Antibody side-chain swaps against a VapB-type antitoxin from Thermoprotei

Target sequence: MEPIKIKLSTGREVEINDDTVKILNKYVRTQMTLEELAKELGLNGWEEAYDLIKQVPAWIMWYPETIYKRS

Starting VH and VL, each numbered sequentially: VH: EVQLVESGGGVVQPGRSLRLSCAASEFTFSDNAMHWVRQAPGKGLEWVALIGYDGDYKYYADSVKGRFTISRDNSKNTLYLQMNSLRAEDTAVYYCARRGRLLGPRFGGLDVWGQGTTVTVSS VL: EIVMTQSPAFMSATPGDKVNISCKASQDLMDILNWYQQKPGEAAIFIIQEASTLQPGISPRFSGSGYGTDFTLTINNIESEDAAYYFCLQDRSNPRTFGGGTKVEIK

Folding the sequences together gives this model.
């Protein structure tokens, strides 16, 4: 897939790939903390994680839920 | 309508155990993280525990850690709270609550609450 | 743990009043602060997400404001059905923590 890149206010760019999508999908479903999300994504602190998730489109955060739930 | 119904409360002596259940209906239970919140008589709300959608991810308030266990059975649409070594301080109404699922990129608030089940711990 | 301090603990209001309820956090939340209403003998209702976002079905008389550590819930033109406990909840970190609550009575 064509990579989607998101630029954080800190200047860091985050590439949205298959591994990133899985981690973001886990975040919305498990209530992990923003500190834990930052660690899994290699970000600098909860503030960068919050900045990221405010920019990620909803279809990525929940994608591909229906496919995985059928199994 | 979306509903959560708690059960299993009662009057017990200190040191005993109770298991609370929360039956979910009219939504896809396995899509949502779930929480327990309690309220002592005449007091405010106290967060107790959470469990992620698949049962792996759990956190507990310090006041109950090591004594309470949160769990879920997604095939039965049921959330549980196993309460061991009960103390007088555990006397409260216990609510289960659903973590809302937004269409946006973040999880929502606790958008559906049950009516609560009362636990009284007294000698 | 993030400590939430809510004030006042109790207030009495007259229909038509504007009421402000304060919630202060021991750590920076940005806007990750939610508000709940609990009427006597009832389960809580989710009213405000992320400091200021009014939830569907909640009267526009309710509004929220704040950022960082200081937050306010405002009830304009308060009505008798608004008599309830009001709680803030920080959703940034585990353990999640509620404020001590504000009991609002209507005369």
């Amino acid at each position: 897939m064509e990579p989607i890149k998101i630029k954080l206010s800190t200047g860091r760019e985050v590439e949205i790939n298959d591994d990133t999508v899985k981690i973001l999908n886990k975040y919305v479903r498990t209530q992990m903390t923003l500190e834990e999300l930052a660690k899994e994504l290699g970000l600098n602190g909860w503030e960068e994680a919050y900045d990221l998730i405010k920019q990620v489109p909803a279809w990525i955060m929940w994608y591909p839920e229906t496919i995985y739930k059928r199994s | 309508e979306v509903q959560l119904v708690e059960s299993g409360g009662g009057v017990v002596q200190p040191g005993r155990s109770l298991r609370l259940s929360c039956a979910a209906s009219e939504f896809t239970f396995s899509d949502n993280a779930m929480h327990w919140v309690r309220q002592a008589p005449g007091k405010g709300l106290e967060w107790v525990a959470l469990i992620g959608y698949d049962g792996d991810y759990k956190y507990y308030a310090d006041s109950v850690k090591g004594r309470f266990t949160i769990s879920r059975d997604n095939s039965k649409n049921t959330l549980y709270l196993q309460m061991n070594s009960l103390r007088a301080e555990d006397t409260a109404v216990y609510y289960c609550a659903r973590r809302g699922r937004l269409l946006g990129p973040r999880f929502g608030g606790l958008d559906v609450w049950g009516q609560g089940t009362t636990v009284t711990v007294s000698s | 743990e993030i400590v939430m301090t809510q004030s006042p603990a109790f207030m009495s209001a007259t229909p038509g009043d504007k009421v402000n309820i304060s919630c202060k956090a021991s750590q920076d939340l940005m806007d990750i602060l939610n508000w709940y209403q609990q009427k006597p003998g009832e389960a809580a209702i989710f009213i405000i997400q992320e400091a200021s976002t009014l939830q569907p079905g909640i009267s526009p008389r309710f509004s929220g404001s704040g950022y960082g550590t200081d937050f306010t819930l405002t009830i304009n033109n308060i009505e008798s059905e608004d008599a309830a406990y009001y709680f803030c909840l920080q959703d940034r970190s585990n353990p999640r923590t509620f404020g001590g609550g504000t009991k609002v009575e209507i005369k």

Every structure and binding effect described here is predicted by computation, not measured.

Problem. VH Phe107 lies against target Tyr27 and Gln31. Is predicted binding preserved with tyrosine in place of Phe107?

Solution. Preserved and improved. Tyrosine keeps those contacts and adds target Val28, perhaps because its hydroxyl extends the ring's reach. This mutant becomes the baseline, the best design so far, on which further swaps are made.

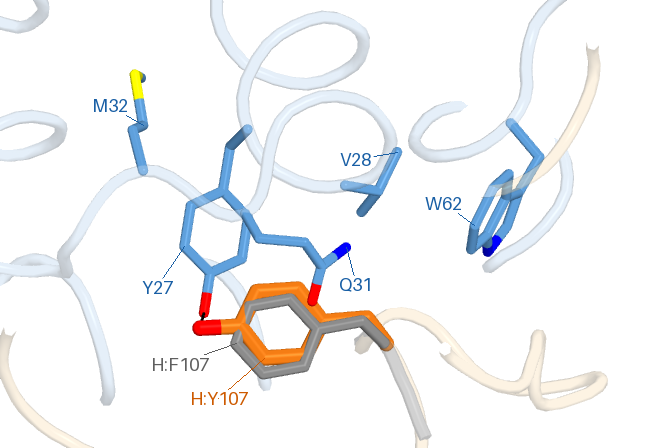
Tyrosine in place of VH Phe107 near target Tyr27, Val28 and Gln31, with the old side chain gray, the new orange and the target blue. The close-ups each come from a single predicted structure, whose polar contacts are dashed; the description keeps to bonds found in a majority of the models.

Problem. VL Ser93 hydrogen-bonds to target Glu35. Would tyrosine in place of Ser93 likely compromise the binder's hold?

Solution. Yes, the predicted hold loosens. Tyrosine only grazes Glu35, and elsewhere VH Gly104 loses its backbone bond to target Trp62. The bulky ring may shift the fit.

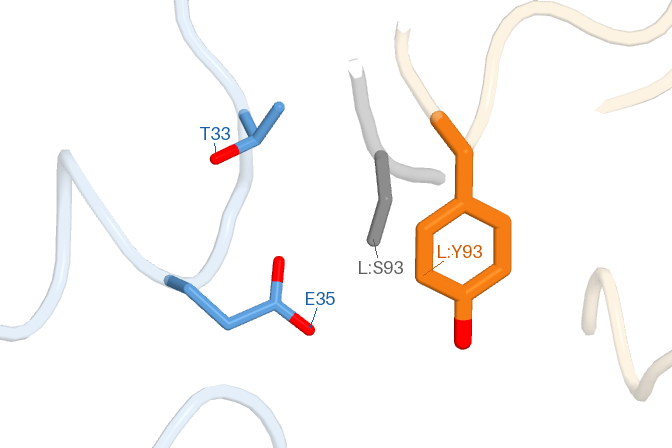
Tyrosine in place of VL Ser93, with target Thr33 and Glu35.

Problem. VH Gly52 brushes target Thr30, while VL Asp31 rests on target Tyr50 and hydrogen-bonds to it. Is asparagine in place of Gly52, with isoleucine in place of Asp31, a predicted improvement or regression?

Solution. A large regression, with no reliable pose. Isoleucine cannot make aspartate's hydrogen bond and asparagine may crowd its site, but this mutant cannot separate the effects.

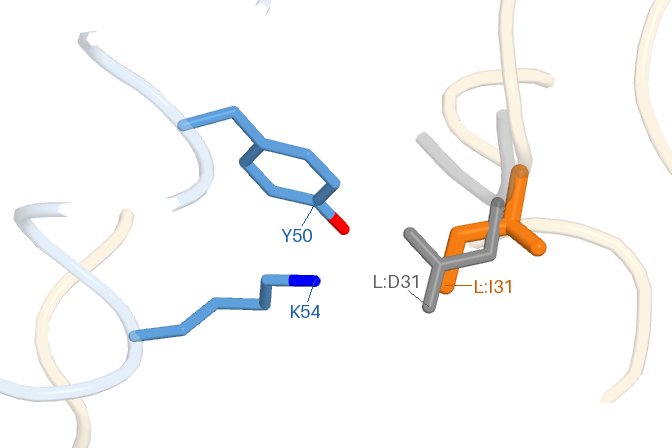
Isoleucine in place of VL Asp31, with target Tyr50 and Lys54.

Problem. VH Ala33 sits against target Gln31. Does predicted binding survive histidine in place of Ala33?

Solution. It is reduced, although histidine touches target Arg29, Thr30 and Gln31 and hydrogen-bonds to the backbone of Val28 and Arg29. These gains leave the decline unexplained; the site may favor a small residue.

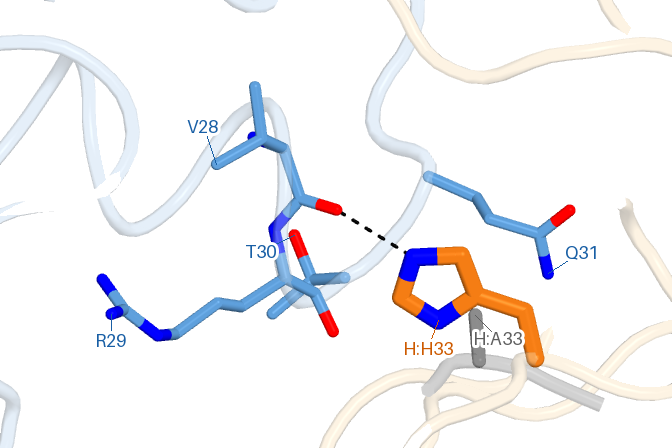
Histidine in place of VH Ala33, with target Val28 through Gln31.

Problem. VL Leu29 has only glancing contact with target Trp46. Would tyrosine in place of Leu29 be expected to weaken the hold?

Solution. Yes, it likely would. Tyrosine makes no better contact, while VL Arg92 gains target Leu34 and VH Arg106 leaves target Tyr50. The ring may disturb neighboring loops.

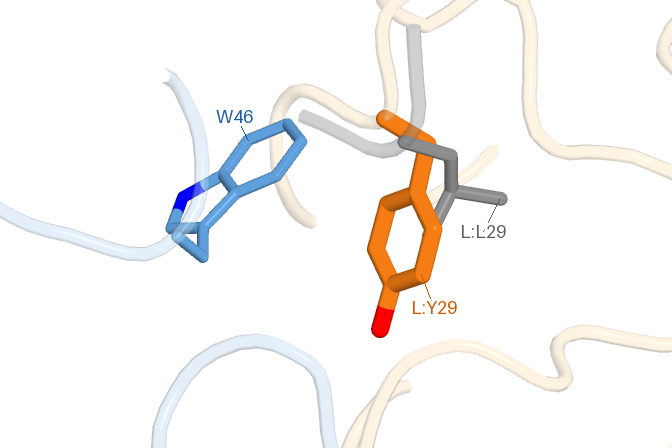
Tyrosine in place of VL Leu29, with target Trp46.

Problem. VL Glu50 just reaches target Tyr50. Is aspartate in place of Glu50 a predicted step forward or back?

Solution. A step back. The shorter side chain keeps both the charge and the faint contact, so the contacts offer no explanation.

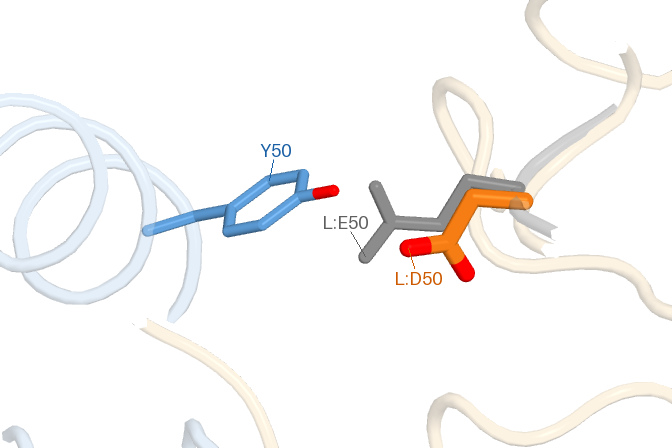
Aspartate in place of VL Glu50, with target Tyr50.

Problem. VH Tyr57 lies against target Gln31, Met32 and Glu36, hydrogen-bonding to Glu36. Is predicted binding preserved with phenylalanine in place of Tyr57?

Solution. No, it is reduced. The ring now meets target Lys26, Thr30 and Met32. VH Tyr59 takes over the Glu36 bond, but VL Arg96 loses its bond to the target's Gln31 backbone. The hydroxyl probably helps position this region.

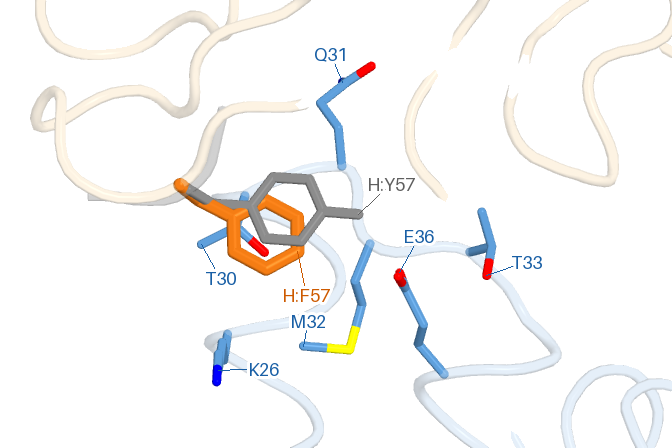
Phenylalanine in place of VH Tyr57, with target Lys26, Thr30, Met32 and Glu36.

Problem. VL Asp31 touches and hydrogen-bonds to target Tyr50. Would tryptophan in place of Asp31 likely compromise the hold?

Solution. Yes, severely in the prediction, which finds no dependable pose. Together with the isoleucine mutant, this suggests that a small polar side chain suits the site better than a greasy one.

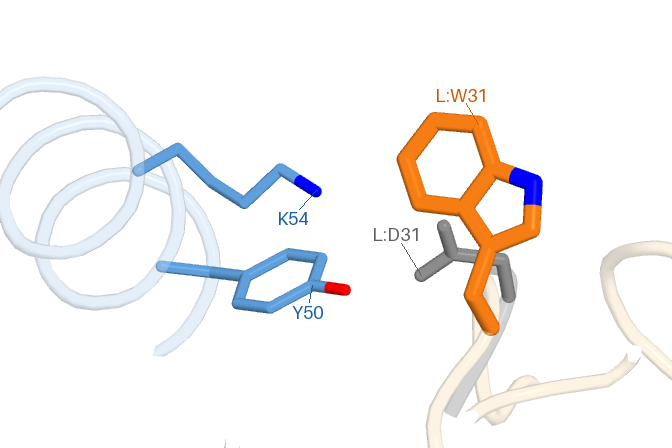
Tryptophan in place of VL Asp31, with target Tyr50 and Lys54.

Problem. VH Leu103 grazes target Ala58, and VL Asp28 rests on target Trp46. Is asparagine in place of Leu103, with glutamate in place of Asp28, a predicted improvement or regression?

Solution. An improvement, and both swaps join the baseline. Each position keeps its contact, while VL Ser93 loses its bond to target Glu35. The contacts do not explain the gain, and neither swap can be credited alone.

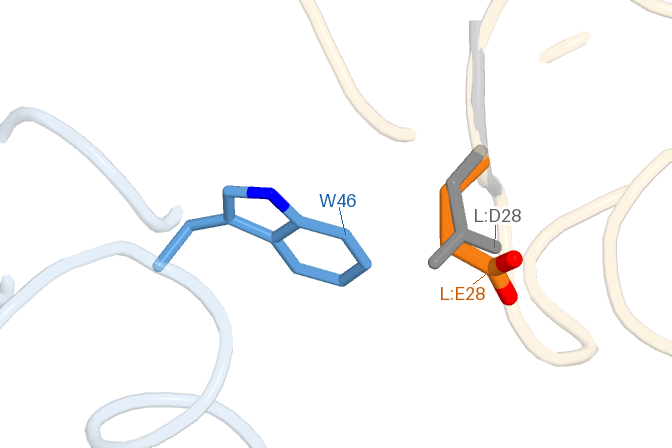
Glutamate in place of VL Asp28, with target Trp46.

Problem. VL Arg92 leans on target Trp46, and VL Ser93 now skims target Thr33. Is predicted binding preserved with glutamate in place of Arg92 and arginine in place of Ser93?

Solution. No, it falls sharply. Both new residues touch Trp46, and Glu92 bonds to the backbone of target Leu34. However, VL Glu28 loses Trp46 and VH Arg106 loses target Tyr50. Rearranging the charges may unsettle this patch, though either swap could be responsible.

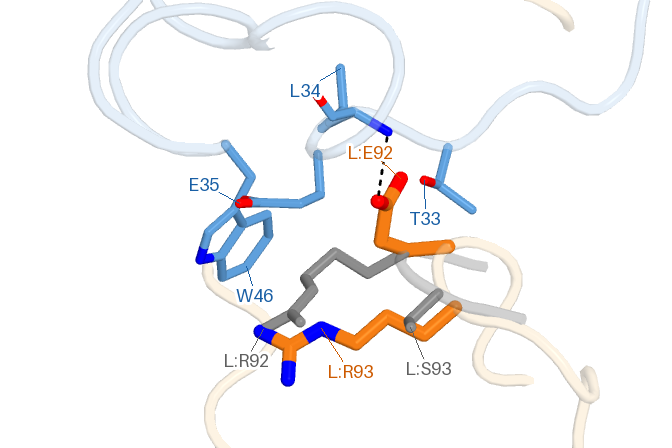
Glutamate and arginine in place of VL Arg92 and Ser93, with target Leu34, Glu35 and Trp46.

Problem. VH His35 makes slight contact with target Gln31. Would glutamine in place of His35 likely compromise the hold?

Solution. Unlikely; the hold is predicted to tighten. Glutamine settles against Gln31 and hydrogen-bonds to it, although VH Tyr57 loses touch with that residue. A flexible amide probably pairs better with the target's amide than the rigid ring does. This swap joins the baseline.

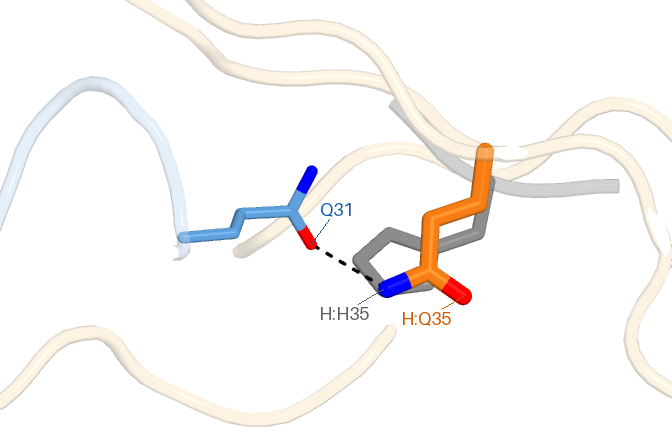
Glutamine in place of VH His35, with target Gln31.

Problem. VL Asn94 rests against target Thr33. Is alanine in place of Asn94 a predicted gain or loss?

Solution. A loss. Alanine hardly reaches Thr33, and packing disappears between VH Tyr57 and target Glu36 and between VH Arg106 and target Tyr50. A methyl group seems too short here.

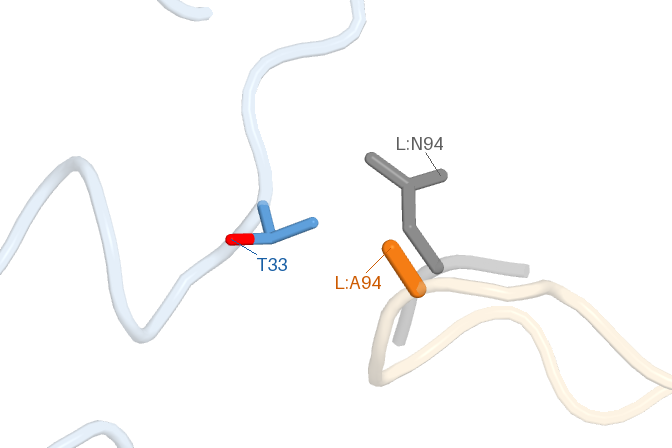
Alanine in place of VL Asn94, with target Thr33.

Problem. VL Glu28 lies against target Trp46. Is predicted binding preserved with glutamine in place of Glu28?

Solution. Yes, essentially preserved. The similarly sized glutamine keeps the contact, suggesting that the charge is dispensable. The baseline retains glutamate.

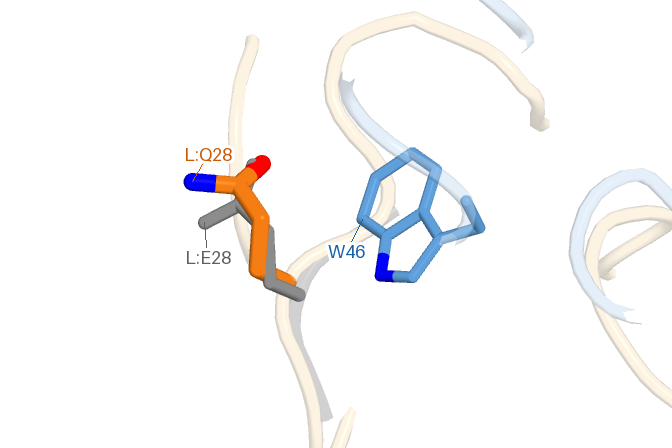
Glutamine in place of VL Glu28, with target Trp46.

Problem. VH Asp54 has no lasting contact with the target. Would glycine in place of Asp54 be expected to loosen the hold?

Solution. Yes, it likely would. Glycine makes no steady contact either, and VH Tyr57 regains target Gln31. The contacts give no reason, though glycine may make the loop too flexible.

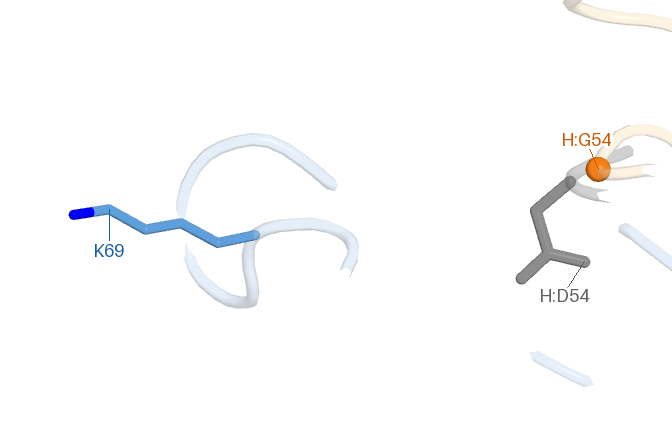
Glycine in place of VH Asp54, with target Lys69.

Problem. VH Arg99 touches and hydrogen-bonds to target Gln31. Is leucine in place of Arg99 a predicted improvement or regression?

Solution. A regression. Leucine still touches Gln31 but cannot hydrogen-bond to it, so this position probably needs a polar tip.

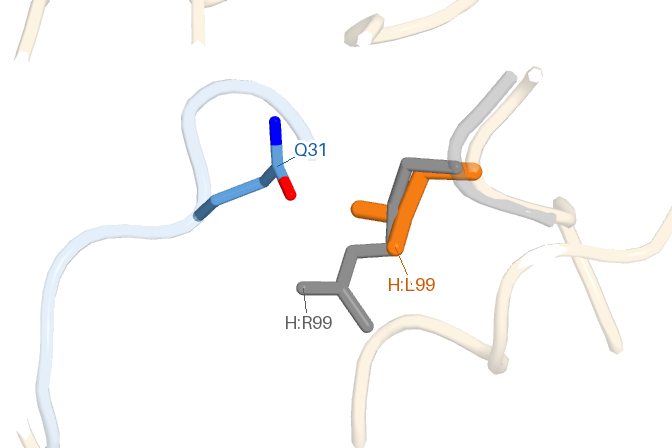
Leucine in place of VH Arg99, with target Gln31.

Problem. VL Arg96 hydrogen-bonds to the backbone of target Gln31. Is predicted binding preserved with threonine in place of Arg96?

Solution. No, it is greatly reduced. Threonine makes no steady contact, VH Leu50 loses Gln31, and VH Arg106 loses target Tyr27. Arginine's long reach apparently anchors this region.

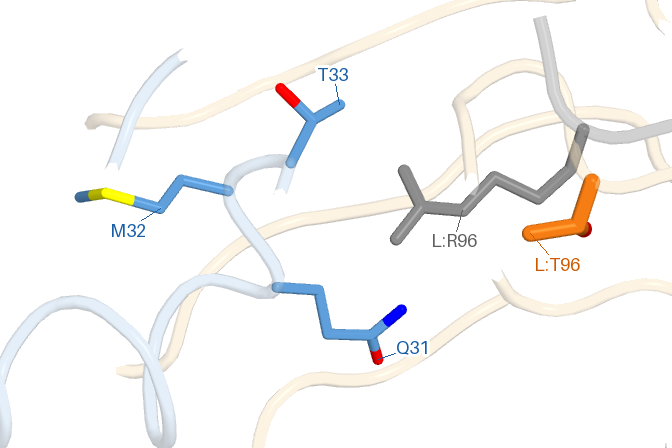
Threonine in place of VL Arg96, with target Gln31, Met32 and Thr33.

Problem. The VH Gly104 backbone hydrogen-bonds to target Trp62, and VL Arg96 bonds to the target's Gln31 backbone. Would leucine in place of both Gly104 and Arg96 likely compromise the hold?

Solution. Yes, the predicted hold weakens greatly. Neither leucine keeps steady contact, and the same VH Leu50 and Arg106 contacts vanish as with threonine. Losing Arg96 may be enough to explain this, leaving the effect at position 104 uncertain.

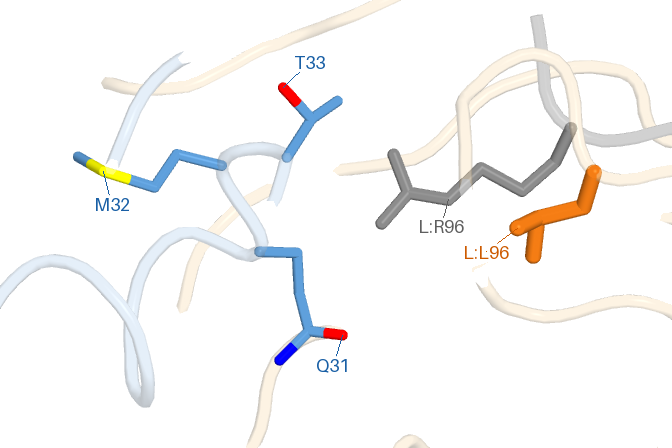
Leucine in place of VL Arg96, with target Gln31, Met32 and Thr33.

The best design carries VH Gln35, Asn103 and Tyr107 and VL Glu28. It is predicted to bind far better than the start, with moderate confidence in its modelled interface.

Final sequences: VH: EVQLVESGGGVVQPGRSLRLSCAASEFTFSDNAMQWVRQAPGKGLEWVALIGYDGDYKYYADSVKGRFTISRDNSKNTLYLQMNSLRAEDTAVYYCARRGRLNGPRYGGLDVWGQGTTVTVSS VL: EIVMTQSPAFMSATPGDKVNISCKASQELMDILNWYQQKPGEAAIFIIQEASTLQPGISPRFSGSGYGTDFTLTINNIESEDAAYYFCLQDRSNPRTFGGGTKVEIK

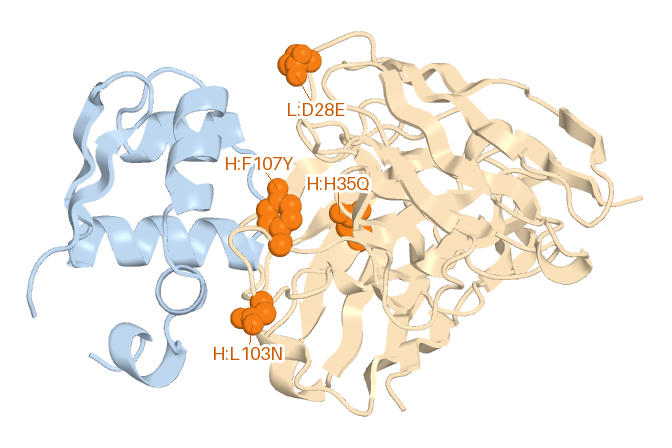
The final complex, with the target pale blue, the binder pale orange and the changed side chains as orange spheres.

The predictions favor surrounding target Gln31 with hydrogen-bonding partners: glutamine at VH 35 and arginine at VH 99 and VL 96, with a small alanine at VH 33. They favor tyrosine at VH 107, against target Tyr27 and Val28, and at VH 57, where it bonds to target Glu36. Target Tyr50 is best met by aspartate at VL 31 and target Thr33 by asparagine at VL 94, while target Trp46 accepts glutamate or glutamine at VL 28.

They disfavor replacing those hydrogen-bonding residues with hydrophobic ones, shortening VL Arg96, adding bulky rings at VH 33 or VL 29 and 93, and combining glutamate at VL 92 with arginine at VL 93. Even residues with little target contact, such as VH Asp54 and VL Glu50, appear worth keeping.